# Fitting a nanobody to a spider regulator of microtubule dynamics

A protein surface rich in aromatic and aliphatic side chains poses a problem of fit. Burying such groups is favorable, but they offer little directional guidance, and a partner must match their shape without stranding the polar groups nearby. The site considered here, formed by helices and loops of Regulator of microtubule dynamics protein 1 from the spider Araneus ventricosus, presented this problem to a nanobody. All structures and binding effects described below were predicted by computation, not measured.

Target sequence: MERAVELNPQDSTSYYLIGEWCYAFADMPWYQRKVAAAIFASPPTSTYDEALKYFEKAEETNPLFYSMNLLMMGKCYLKINDKEKAVKYLKQARDYLVKTPDDQKAHEEAEKLLKDLIS

Starting nanobody: QVQLVESGGGSVQAGGSLRLSCVASGDTLSNYVIGWFRQAPGKEREGVAALLPLMGRAYYADSVKGRFTVSLDNAKNTVYLQMNSLKPEDTALYYCAAGTRPSPGLLFELDYSYWGQGTQVTVSA

Here is the predicted structure of the unmutated complex.
């Protein structure tokens, strides 16, 4: 029997949130992992590949719905050493029309990351 | 913007069971990280369980695994903590908490923005 995630697979916002949770678990520094292993019977884990899968599902479901989702795809590709795809999505995040504070955040972070990658 | 109210606490003998409820209002819990914490007298508050409803995943402290189960009833906007095989060391004030930040669940209380007032569980030998 499938889990609760599959009860809400059609919503881009839900896929984005799942991606963020996966990214946070994947990006956990070693000292936090050690504390988690001491506390949890089965500590939360994920990978950048799993996070990317959900960010890609969010984008597929509603293309260009959220500039932060484009930023996060770019960041995941950096983490898995795919510079070509990272640059592709970071440029899309940077060039996204800024209408909200989240759009401004995505623009600024993407621009900074691109400067480091291209310079 | 979500308010949490716990209930279901009480006194039981060792080996007994209790089910705690946490009713939410003001927003739906399914998009939150939901945690159960407890604080025994003279001790720091510790996480015992967490639920990520969108992922269908639950996480438990080693001290309670196999004995406690967390679940969410979306229709009632209520999270439950089923506590079985209770031990005297489970005696504590139990809190329900909700957070929006993607974090490793039970590691940091500061990642949970919304807290209930707590419900007392007392387990006698």
């Amino acid at each position: 029997m499938e889990r609760a995630v599959e009860l809400n697979p059609q919503d881009s916002t839900s896929y984005y949130l799942i991606g963020e949770w996966c990214y946070a678990f994947a990006d956990m520094p070693w000292y936090q992992r050690k504390v988690a292993a001491a506390i949890f019977a089965s500590p939360p884990t994920s990978t950048y590949d799993e996070a990317l899968k959900y960010f890609e599902k969010a984008e597929e479901t509603n293309p260009l719905f959220y500039s932060m989702n484009l930023l996060m795809m770019g960041k995941c590709y950096l983490k898995i050493n795919d510079k070509e795809k990272a640059v592709k999505y970071l440029k899309q995040a940077r060039d996204y029309l800024v209408k909200t504070p989240d759009d401004q955040k995505a623009h600024e972070e993407a621009e900074k990351l691109l400067k480091d990658l291209i310079s | 913007q979500v308010q949490l109210v716990e209930s279901g606490g009480g006194s039981v003998q060792a080996g007994g069971s209790l089910r705690l409820s946490c009713v939410a209002s003001g927003d739906t819990l399914s998009n939150y990280v939901i945690g159960w914490f407890r604080q025994a007298p003279g001790k720091e508050r510790e996480g015992v369980a967490a639920l990520l409803p969108l992922m269908g995943r639950a996480y438990y402290a080693d001290s309670v695994k196999g004995r406690f189960t967390v679940s969410l009833d979306n229709a009632k906007n209520t999270v439950y903590l089923q506590m079985n095989s209770l031990k005297p060391e489970d005696t504590a004030l139990y809190y329900c908490a909700a957070g929006t930040r993607p974090s490793p669940g039970l590691l940091f209380e500061l990642d949970y923005s919304y807290w209930g007032q707590g419900t007392q569980v007392t387990v006698s030998a």

Residues were numbered sequentially along each chain, without an antibody numbering scheme. In the starting model, the nanobody's three binding loops (CDR1, CDR2 and CDR3) gathered around the target helix bearing Leu17, Ile18, Trp21 and Phe25. CDR2, CDR3 and part of the framework also met the target's stretch from Ile39 to Pro44.

Each trial made one or more replacements in the baseline, the best design up to that point. Replacements were carried forward only when a variant became the new baseline.

## Trial 1: Arg57Lys

Arg57 in CDR2 formed a salt bridge with the target's Glu50. Replacing it with lysine made predicted binding weaker. Lys57 held no steady contact, and the binder's Asn31 lost the target's Leu17, although binder Asp62 gained packing against target Ala41. Charge alone was evidently insufficient: the bridge probably needed arginine's longer reach and broad guanidinium group.

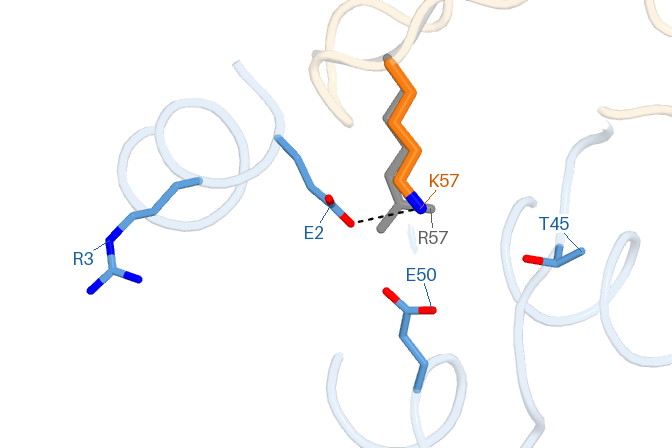
Arg57Lys near the target's Arg3, Thr45 and Glu50, with the old side chain in gray, the new one in orange and target residues in blue. In every panel, a dashed line is a polar contact in that particular model; only those that persist from model to model count as bonds in the text.

## Trial 2: Pro102Tyr

Pro102 in CDR3 rested against the target's Glu20 and Trp21. With tyrosine in its place, the modelled interface deteriorated. Tyr102 touched the same residues, while the binder's Leu54 lost its packing on Trp21. The larger ring may have disturbed the fit around the tryptophan, or the loop may have missed proline's rigidity.

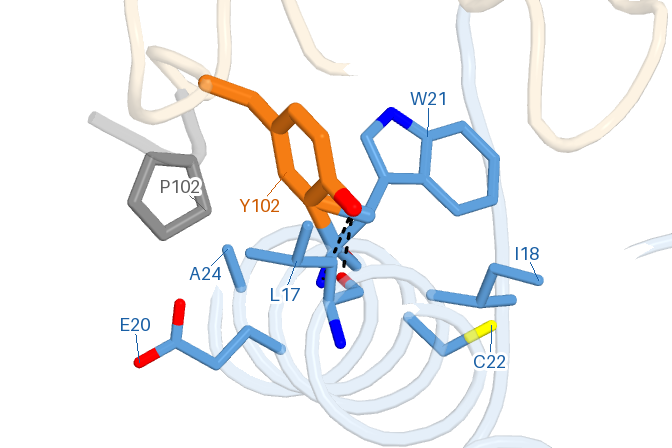
Pro102Tyr beside the target's Glu20, Trp21 and Ala24.

## Trial 3: Met55Thr/Tyr59Asp/Leu106Tyr

In CDR2, Met55 lay against the target's Ile18 and Trp21, and Tyr59 against its Phe40, Pro43 and Pro44. Leu106 in CDR3 also touched Phe40. Predicted binding was much weaker after the triple replacement, and no reliable complex emerged. Adding polar groups at these nonpolar contacts plausibly made burial costly, but the individual effects could not be separated.

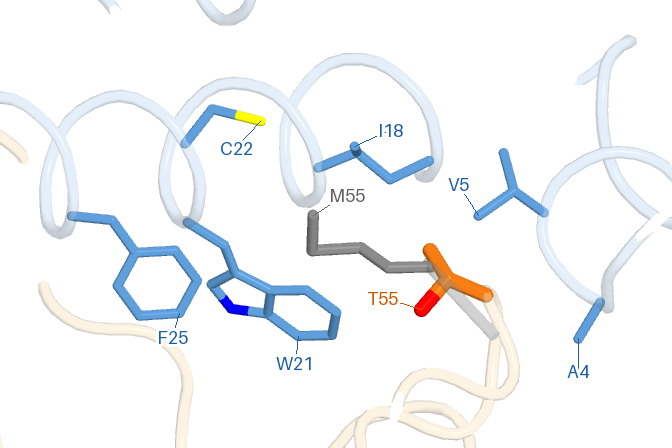
Met55Thr, with the variant superimposed on the baseline pose, near the target's Ile18, Trp21 and Phe25.

## Trial 4: Leu52Ala

Leu52 in CDR2 packed against the target's Trp21 and Phe25. Shortening it to alanine caused the modelled interface to deteriorate sharply, leaving no dependable binding orientation. A methyl group probably could not fill the space that leucine had occupied against these aromatic rings.

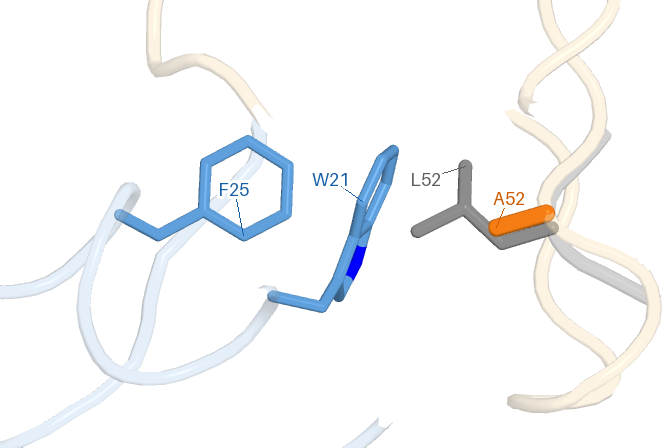
Leu52Ala beside the target's Trp21 and Phe25.

## Trial 5: Phe108Leu

Phe108 in CDR3 had no persistent contact with the target. Exchanging it for leucine made predicted binding stronger, and this variant became the baseline. Leu108 made no steady contact either, so the contacts did not explain the gain. An indirect effect on the shape of the loop was one possibility.

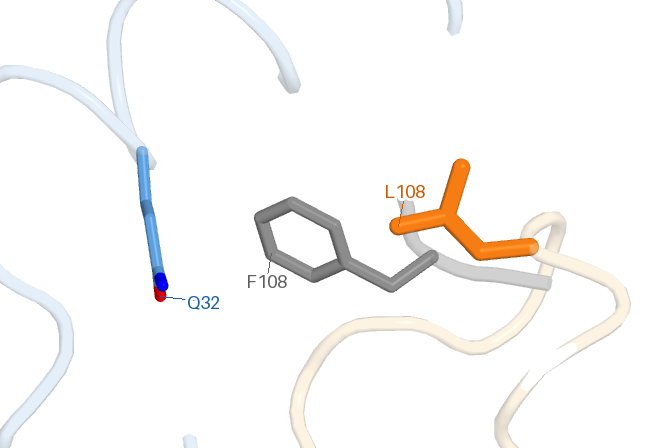
Phe108Leu, shown with the target's Gln32.

## Trial 6: Asn31Arg/Leu52Met/Pro104Leu

Asn31 in CDR1 touched the target's Leu17, Leu52 sat against its Trp21 and Phe25, and Pro104 in CDR3 lay on its Met28. The modelled interface deteriorated when all three were replaced.

Arg31 formed a salt bridge with target Asp11 and a hydrogen bond to Ser14, and packed on Thr13 and Leu17. Met52 retained the aromatic contacts, and Leu104 met target Gln32 instead of Met28. However, binder Met55 lost a contact with target Phe25, and binder Pro102 lost target Glu20. The new polar interactions apparently did not compensate for altered packing elsewhere.

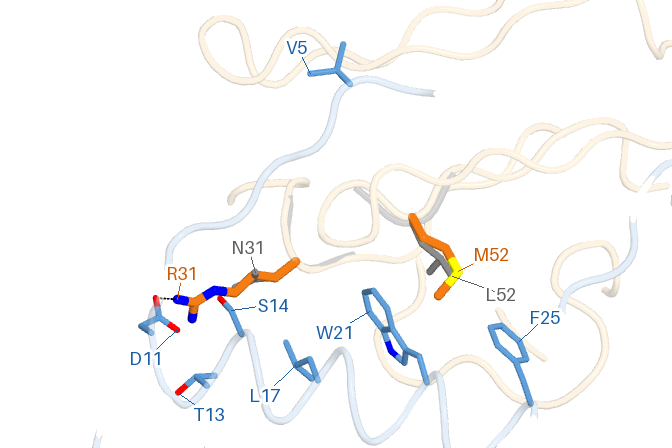
Asn31Arg and Leu52Met, with the target's Asp11, Ser14, Leu17, Trp21 and Phe25.

## Trial 7: Ser30Arg/Tyr32Gln

Neither Ser30 nor Tyr32 in CDR1 touched the target consistently. Predicted binding was weaker for the double replacement. Arg30 only grazed the target's Asn8 and Ser14, Gln32 of the binder brushed target Trp21, and binder Met55 again lost target Phe25. The new side chains found no firm partners, and removing the tyrosine may have loosened the loop.

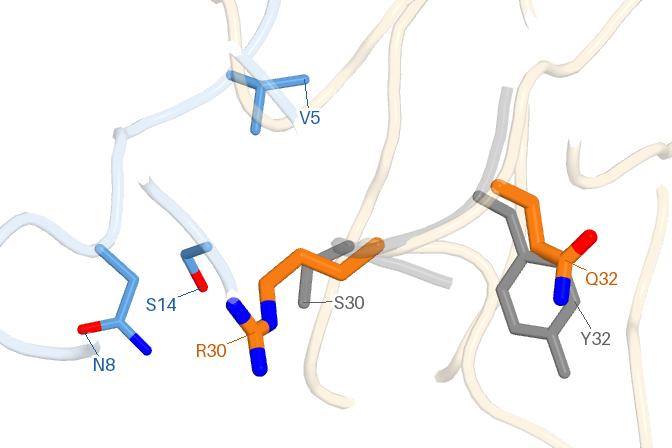
Ser30Arg and Tyr32Gln near the target's Val5, Asn8 and Ser14.

## Trial 8: Val33Pro/Leu52Met

In this baseline, Val33 of CDR1 only skimmed the target's Trp21, while Leu52 packed on Trp21 and Phe25. The two replacements made predicted binding much weaker.

Pro33 packed on Trp21 and Met52 kept both aromatic partners. Binder Pro53 and Pro104 even gained contacts with target Trp21 and Ala24, respectively. The contacts therefore did not account for the loss, which may have reflected backbone strain from proline or a poorer fit of the flexible methionine.

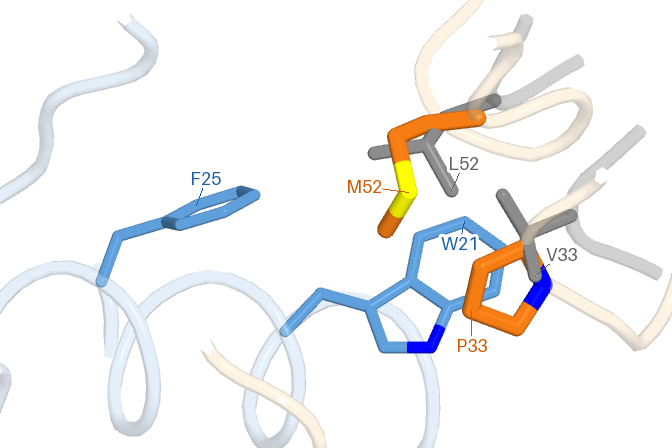
Leu52Met and Val33Pro beside the target's Trp21 and Phe25.

## Trial 9: Leu52Ala/Arg101Ser/Ser103Glu

Leu52 packed on the target's Trp21 and Phe25. In CDR3, Arg101 lightly touched Trp21, and Ser103 lay at the edge of the target's Trp21, Ala24 and Phe25. The modelled interface deteriorated severely, with no credible arrangement of the two proteins. Leu52Ala alone had done the same in trial 4 and was probably sufficient here, so little could be learned about its companions.

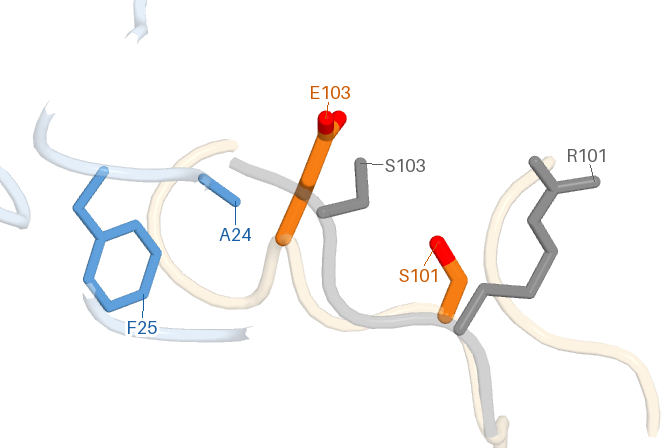
Ser103Glu and Arg101Ser, with the variant overlaid on the baseline pose, near the target's Ala24 and Phe25.

## Trial 10: Ser30Asn/Tyr59Val/Ser103Val

Ser30 had no steady partner, Tyr59 covered the target's Phe40, Pro43 and Pro44, and Ser103 skirted its Trp21, Ala24 and Phe25. Predicted binding became much weaker.

The nanobody adopted a different orientation, in which Asn30, Val59 and Val103 made only glancing contacts with target Phe25, Leu17 and Ile18, respectively. Loss of the tyrosine ring was a plausible cause, since aromatic faces pack well against prolines and trial 3 had also removed it. Neither trial isolated that replacement.

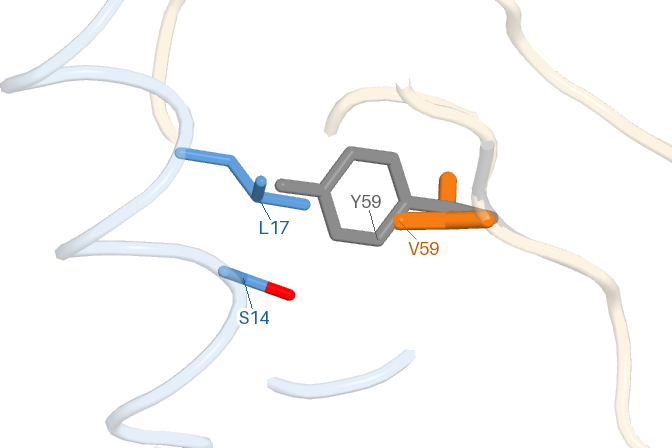
Tyr59Val, with the baseline binder placed onto the new pose, near the target's Ser14 and Leu17.

## Trial 11: Pro104Leu/Asp111Ser

Pro104 rested on the target's Met28, whereas Asp111, further along CDR3, had no steady contact. Replacing both caused a large deterioration in the modelled interface. Leu104 merely brushed target Gln32, and Ser111 remained unengaged. Binder Pro102 exchanged target Glu20 for Phe25, which binder Met55 lost. These shifts suggested that CDR3 had settled less favorably.

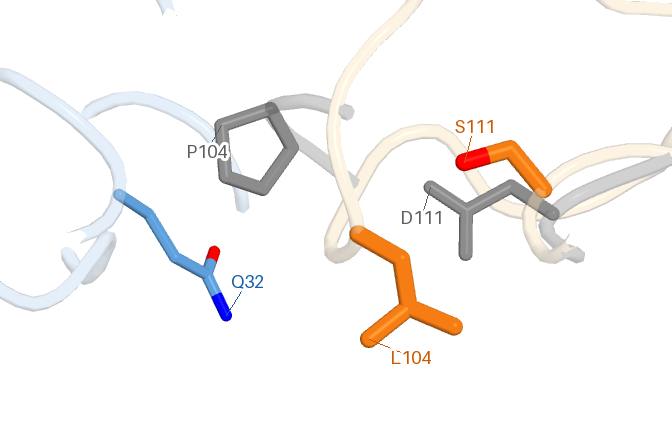
Pro104Leu and Asp111Ser, with the baseline binder placed onto the new pose, shown with the target's Gln32.

## Trial 12: Pro104Leu

Here Pro104, the binder's contact with target Met28, was replaced on its own. Predicted binding was much weaker. Leu104 packed on both Met28 and Gln32 of the target, so a shortage of contacts was not the explanation. Within this particular loop sequence, proline probably supported a conformation that leucine could not comfortably adopt.

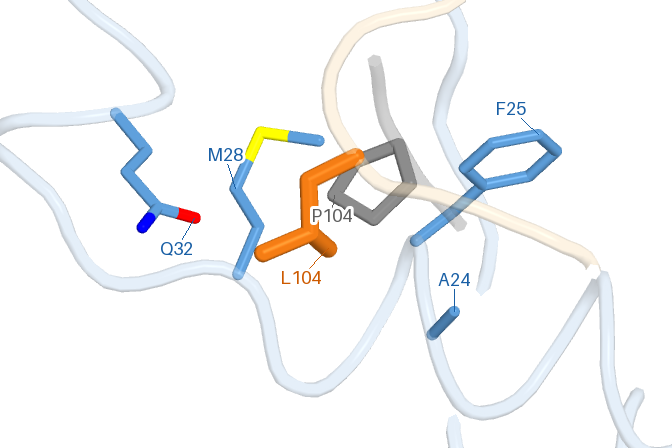
Pro104Leu among the target's Ala24, Phe25, Met28 and Gln32.

## Trial 13: Pro104Leu/Leu107Gly

Pro104 lay on the target's Met28, and Leu107, also in CDR3, on its Phe40. When the two were replaced together, the modelled interface improved, and the variant became the baseline.

The nanobody shifted on the target. Leu104 packed on target Gln32 and made a backbone hydrogen bond to it, while Gly107 only skimmed target Ile39 and Phe40. Binder Ala50, Leu51 and Leu54 gained packing on target Phe40, Ala4 and Leu7, respectively. Binder Asp62 gave up its backbone hydrogen bond with target Ile39, and binder Met55 and Pro102 lost target Phe25 and Glu20.

Comparison with trial 12 showed that Leu107Gly turned an unfavorable replacement into part of a favorable pair. Glycine's small size and backbone freedom may have let the loop reseat around Leu104. Glycine was not tested with Pro104 retained.

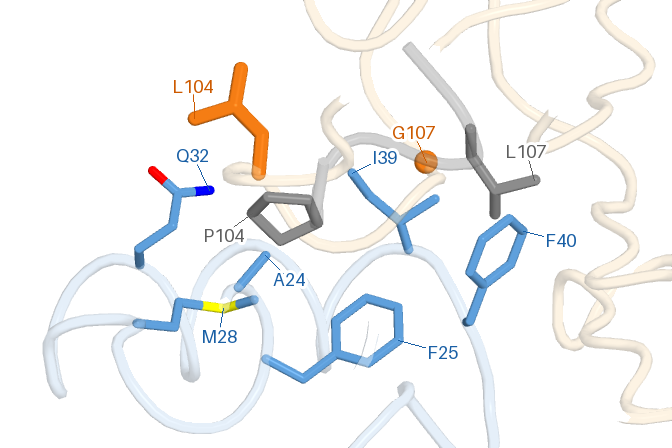
Pro104Leu and Leu107Gly, with the target's Met28, Gln32, Ile39 and Phe40.

## Trial 14: Gly105Leu/Glu109Asp

Gly105 in CDR3 lay lightly against the target's Met28, Ala36, Phe40 and Pro44, and Glu109 had no steady partner. This pair of replacements left predicted binding much weaker.

Leu105 packed on target Gln32, Val35 and Ala36, while Asp109 stayed unengaged. Binder Leu104 gained target Ala24 and Met28, and binder Lys65 hydrogen-bonded to target Ser42. Yet binder Leu51, Leu54 and Met55 lost target Ala4, Leu7 and Cys22, respectively. Added bulk at position 105 may have levered CDR2 out of place, although an effect of Asp109 could not be excluded.

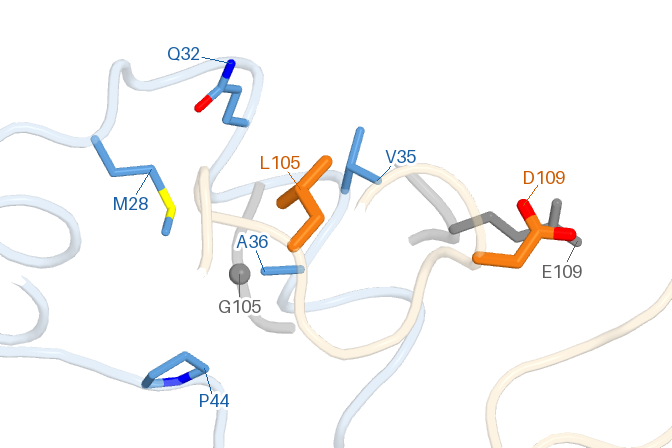
Gly105Leu and Glu109Asp, with the target's Gln32, Val35 and Ala36.

## Trial 15: Ser30Met/Asn31Tyr/Ser103Ile

Ser30 now grazed the target's Leu7 and Trp21, Asn31 packed on its Leu17, and Ser103 brushed its Ala24, Met28 and Gln32. Predicted binding was stronger with the three replacements, which were carried into a new baseline.

Met30 packed on target Leu7 and Pro9, Tyr31 kept Leu17, and Ile103 retained serine's light contacts. Binder Gly56 and Ala58 formed backbone hydrogen bonds with target Ala4 and Glu2, and binder Arg57 packed on target Met1. Binder Leu51 and Leu54 relinquished target Ala4 and Leu7. A more hydrophobic CDR1 may have helped draw the target's N-terminal segment alongside CDR2, but no single replacement could be credited.

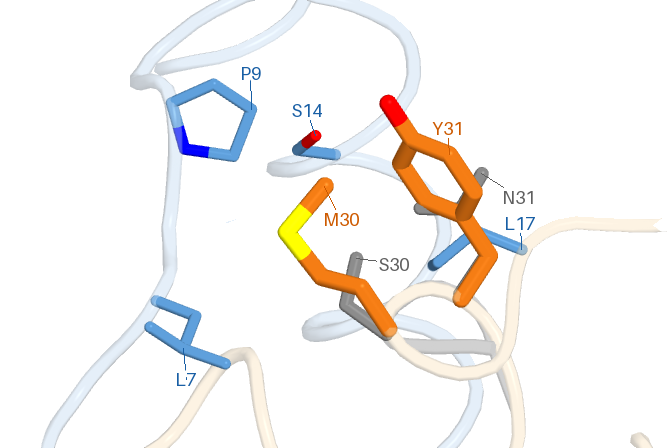
Asn31Tyr and Ser30Met beside the target's Leu7, Pro9, Ser14 and Leu17.

## Trial 16: Met30Arg/Thr100Glu/Ile103Ser

Met30 packed on the target's Leu7 and Pro9. In CDR3, Thr100 made a backbone hydrogen bond to target Trp21, and Ile103 lightly touched target Ala24, Met28 and Gln32. The modelled interface deteriorated.

Glu100 preserved the hydrogen bond and Ser103 the light contacts, but Arg30 only skimmed target Glu6, Leu7 and Trp21. Binder Pro53 and Gly56 lost backbone hydrogen bonds with target Leu7 and Ala4, and binder Arg57 lost target Met1. This pattern suggested, without proving, that methionine had helped secure the N-terminal segment.

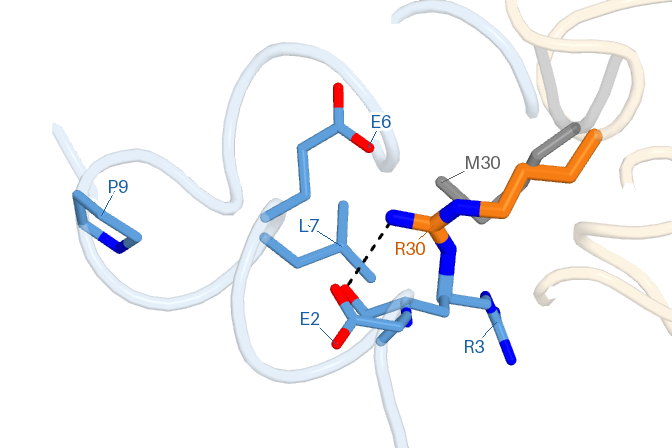
Met30Arg near the target's Glu6, Leu7 and Pro9.

## Trial 17: Leu54Phe/Gly56Phe

Leu54 in CDR2 nestled among the target's Ser14, Leu17, Ile18 and Trp21, and Gly56 made a backbone hydrogen bond with its Ala4. With phenylalanine at both positions, predicted binding was much weaker and no trustworthy complex was obtained. Either ring may have overcrowded the site, and position 56 may also have needed glycine's backbone freedom.

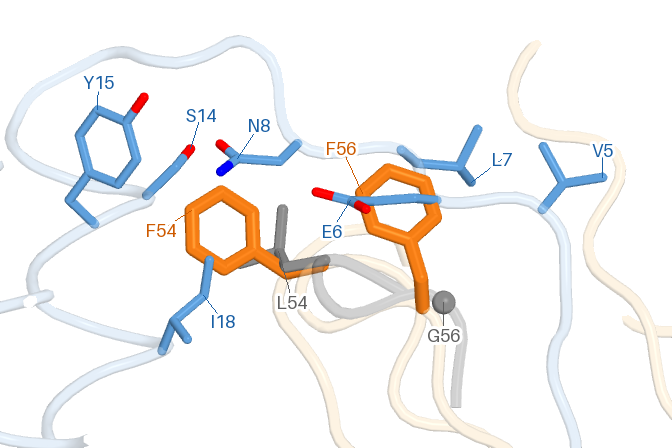
Leu54Phe and Gly56Phe, with the variant superimposed on the baseline pose, near the target's Val5, Leu7, Ser14 and Ile18.

## What the predictions favored

The best design came from trial 15 and carried Ser30Met/Asn31Tyr/Ser103Ile/Pro104Leu/Leu107Gly/Phe108Leu. Its interface was modelled with confidence, and its predicted binding was much stronger than that of the starting nanobody. Leu108, which had no steady partner when introduced, now packed on the target's Val35 and Ile39.

Final nanobody: QVQLVESGGGSVQAGGSLRLSCVASGDTLMYYVIGWFRQAPGKEREGVAALLPLMGRAYYADSVKGRFTVSLDNAKNTVYLQMNSLKPEDTALYYCAAGTRPILGLGLELDYSYWGQGTQVTVSA

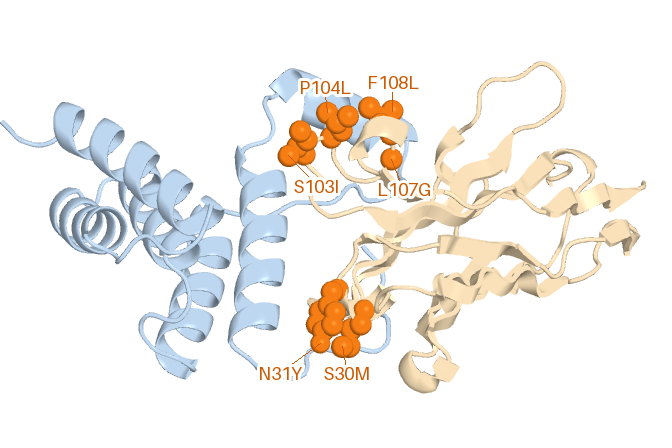
The final complex, with the target in pale blue, the nanobody in pale orange and side chains that differ from the start as orange spheres.

The predictions favored closely fitted nonpolar side chains around the target's Ile18, Trp21 and Phe25, supplied by binder Leu52, Leu54, Met55 and Pro102. The target's Phe40 and Pro44 were covered by the binder's aromatic Tyr59 and aliphatic Leu106, and its Leu7, Pro9 and Leu17 by hydrophobic Met30 and Tyr31 in CDR1. Polar anchoring came from binder Arg57, which bridged to target Glu50 where lysine did not, and from backbone hydrogen bonds to the target's N-terminal segment and Ala41.

In CDR3, the models preferred leucine to phenylalanine at position 108 and favored Leu104 only alongside Gly107. They disfavored shrinking Leu52, shortening Arg57 to lysine and enlarging Pro102 to tyrosine. Less certainly, because other replacements were present, they argued against removing the ring of Tyr59, putting arginine at position 30, or adding bulk at positions 54, 56 and 105. Extra contacts were no guide in themselves: the favored side chains were those that fitted together with the rest of the interface.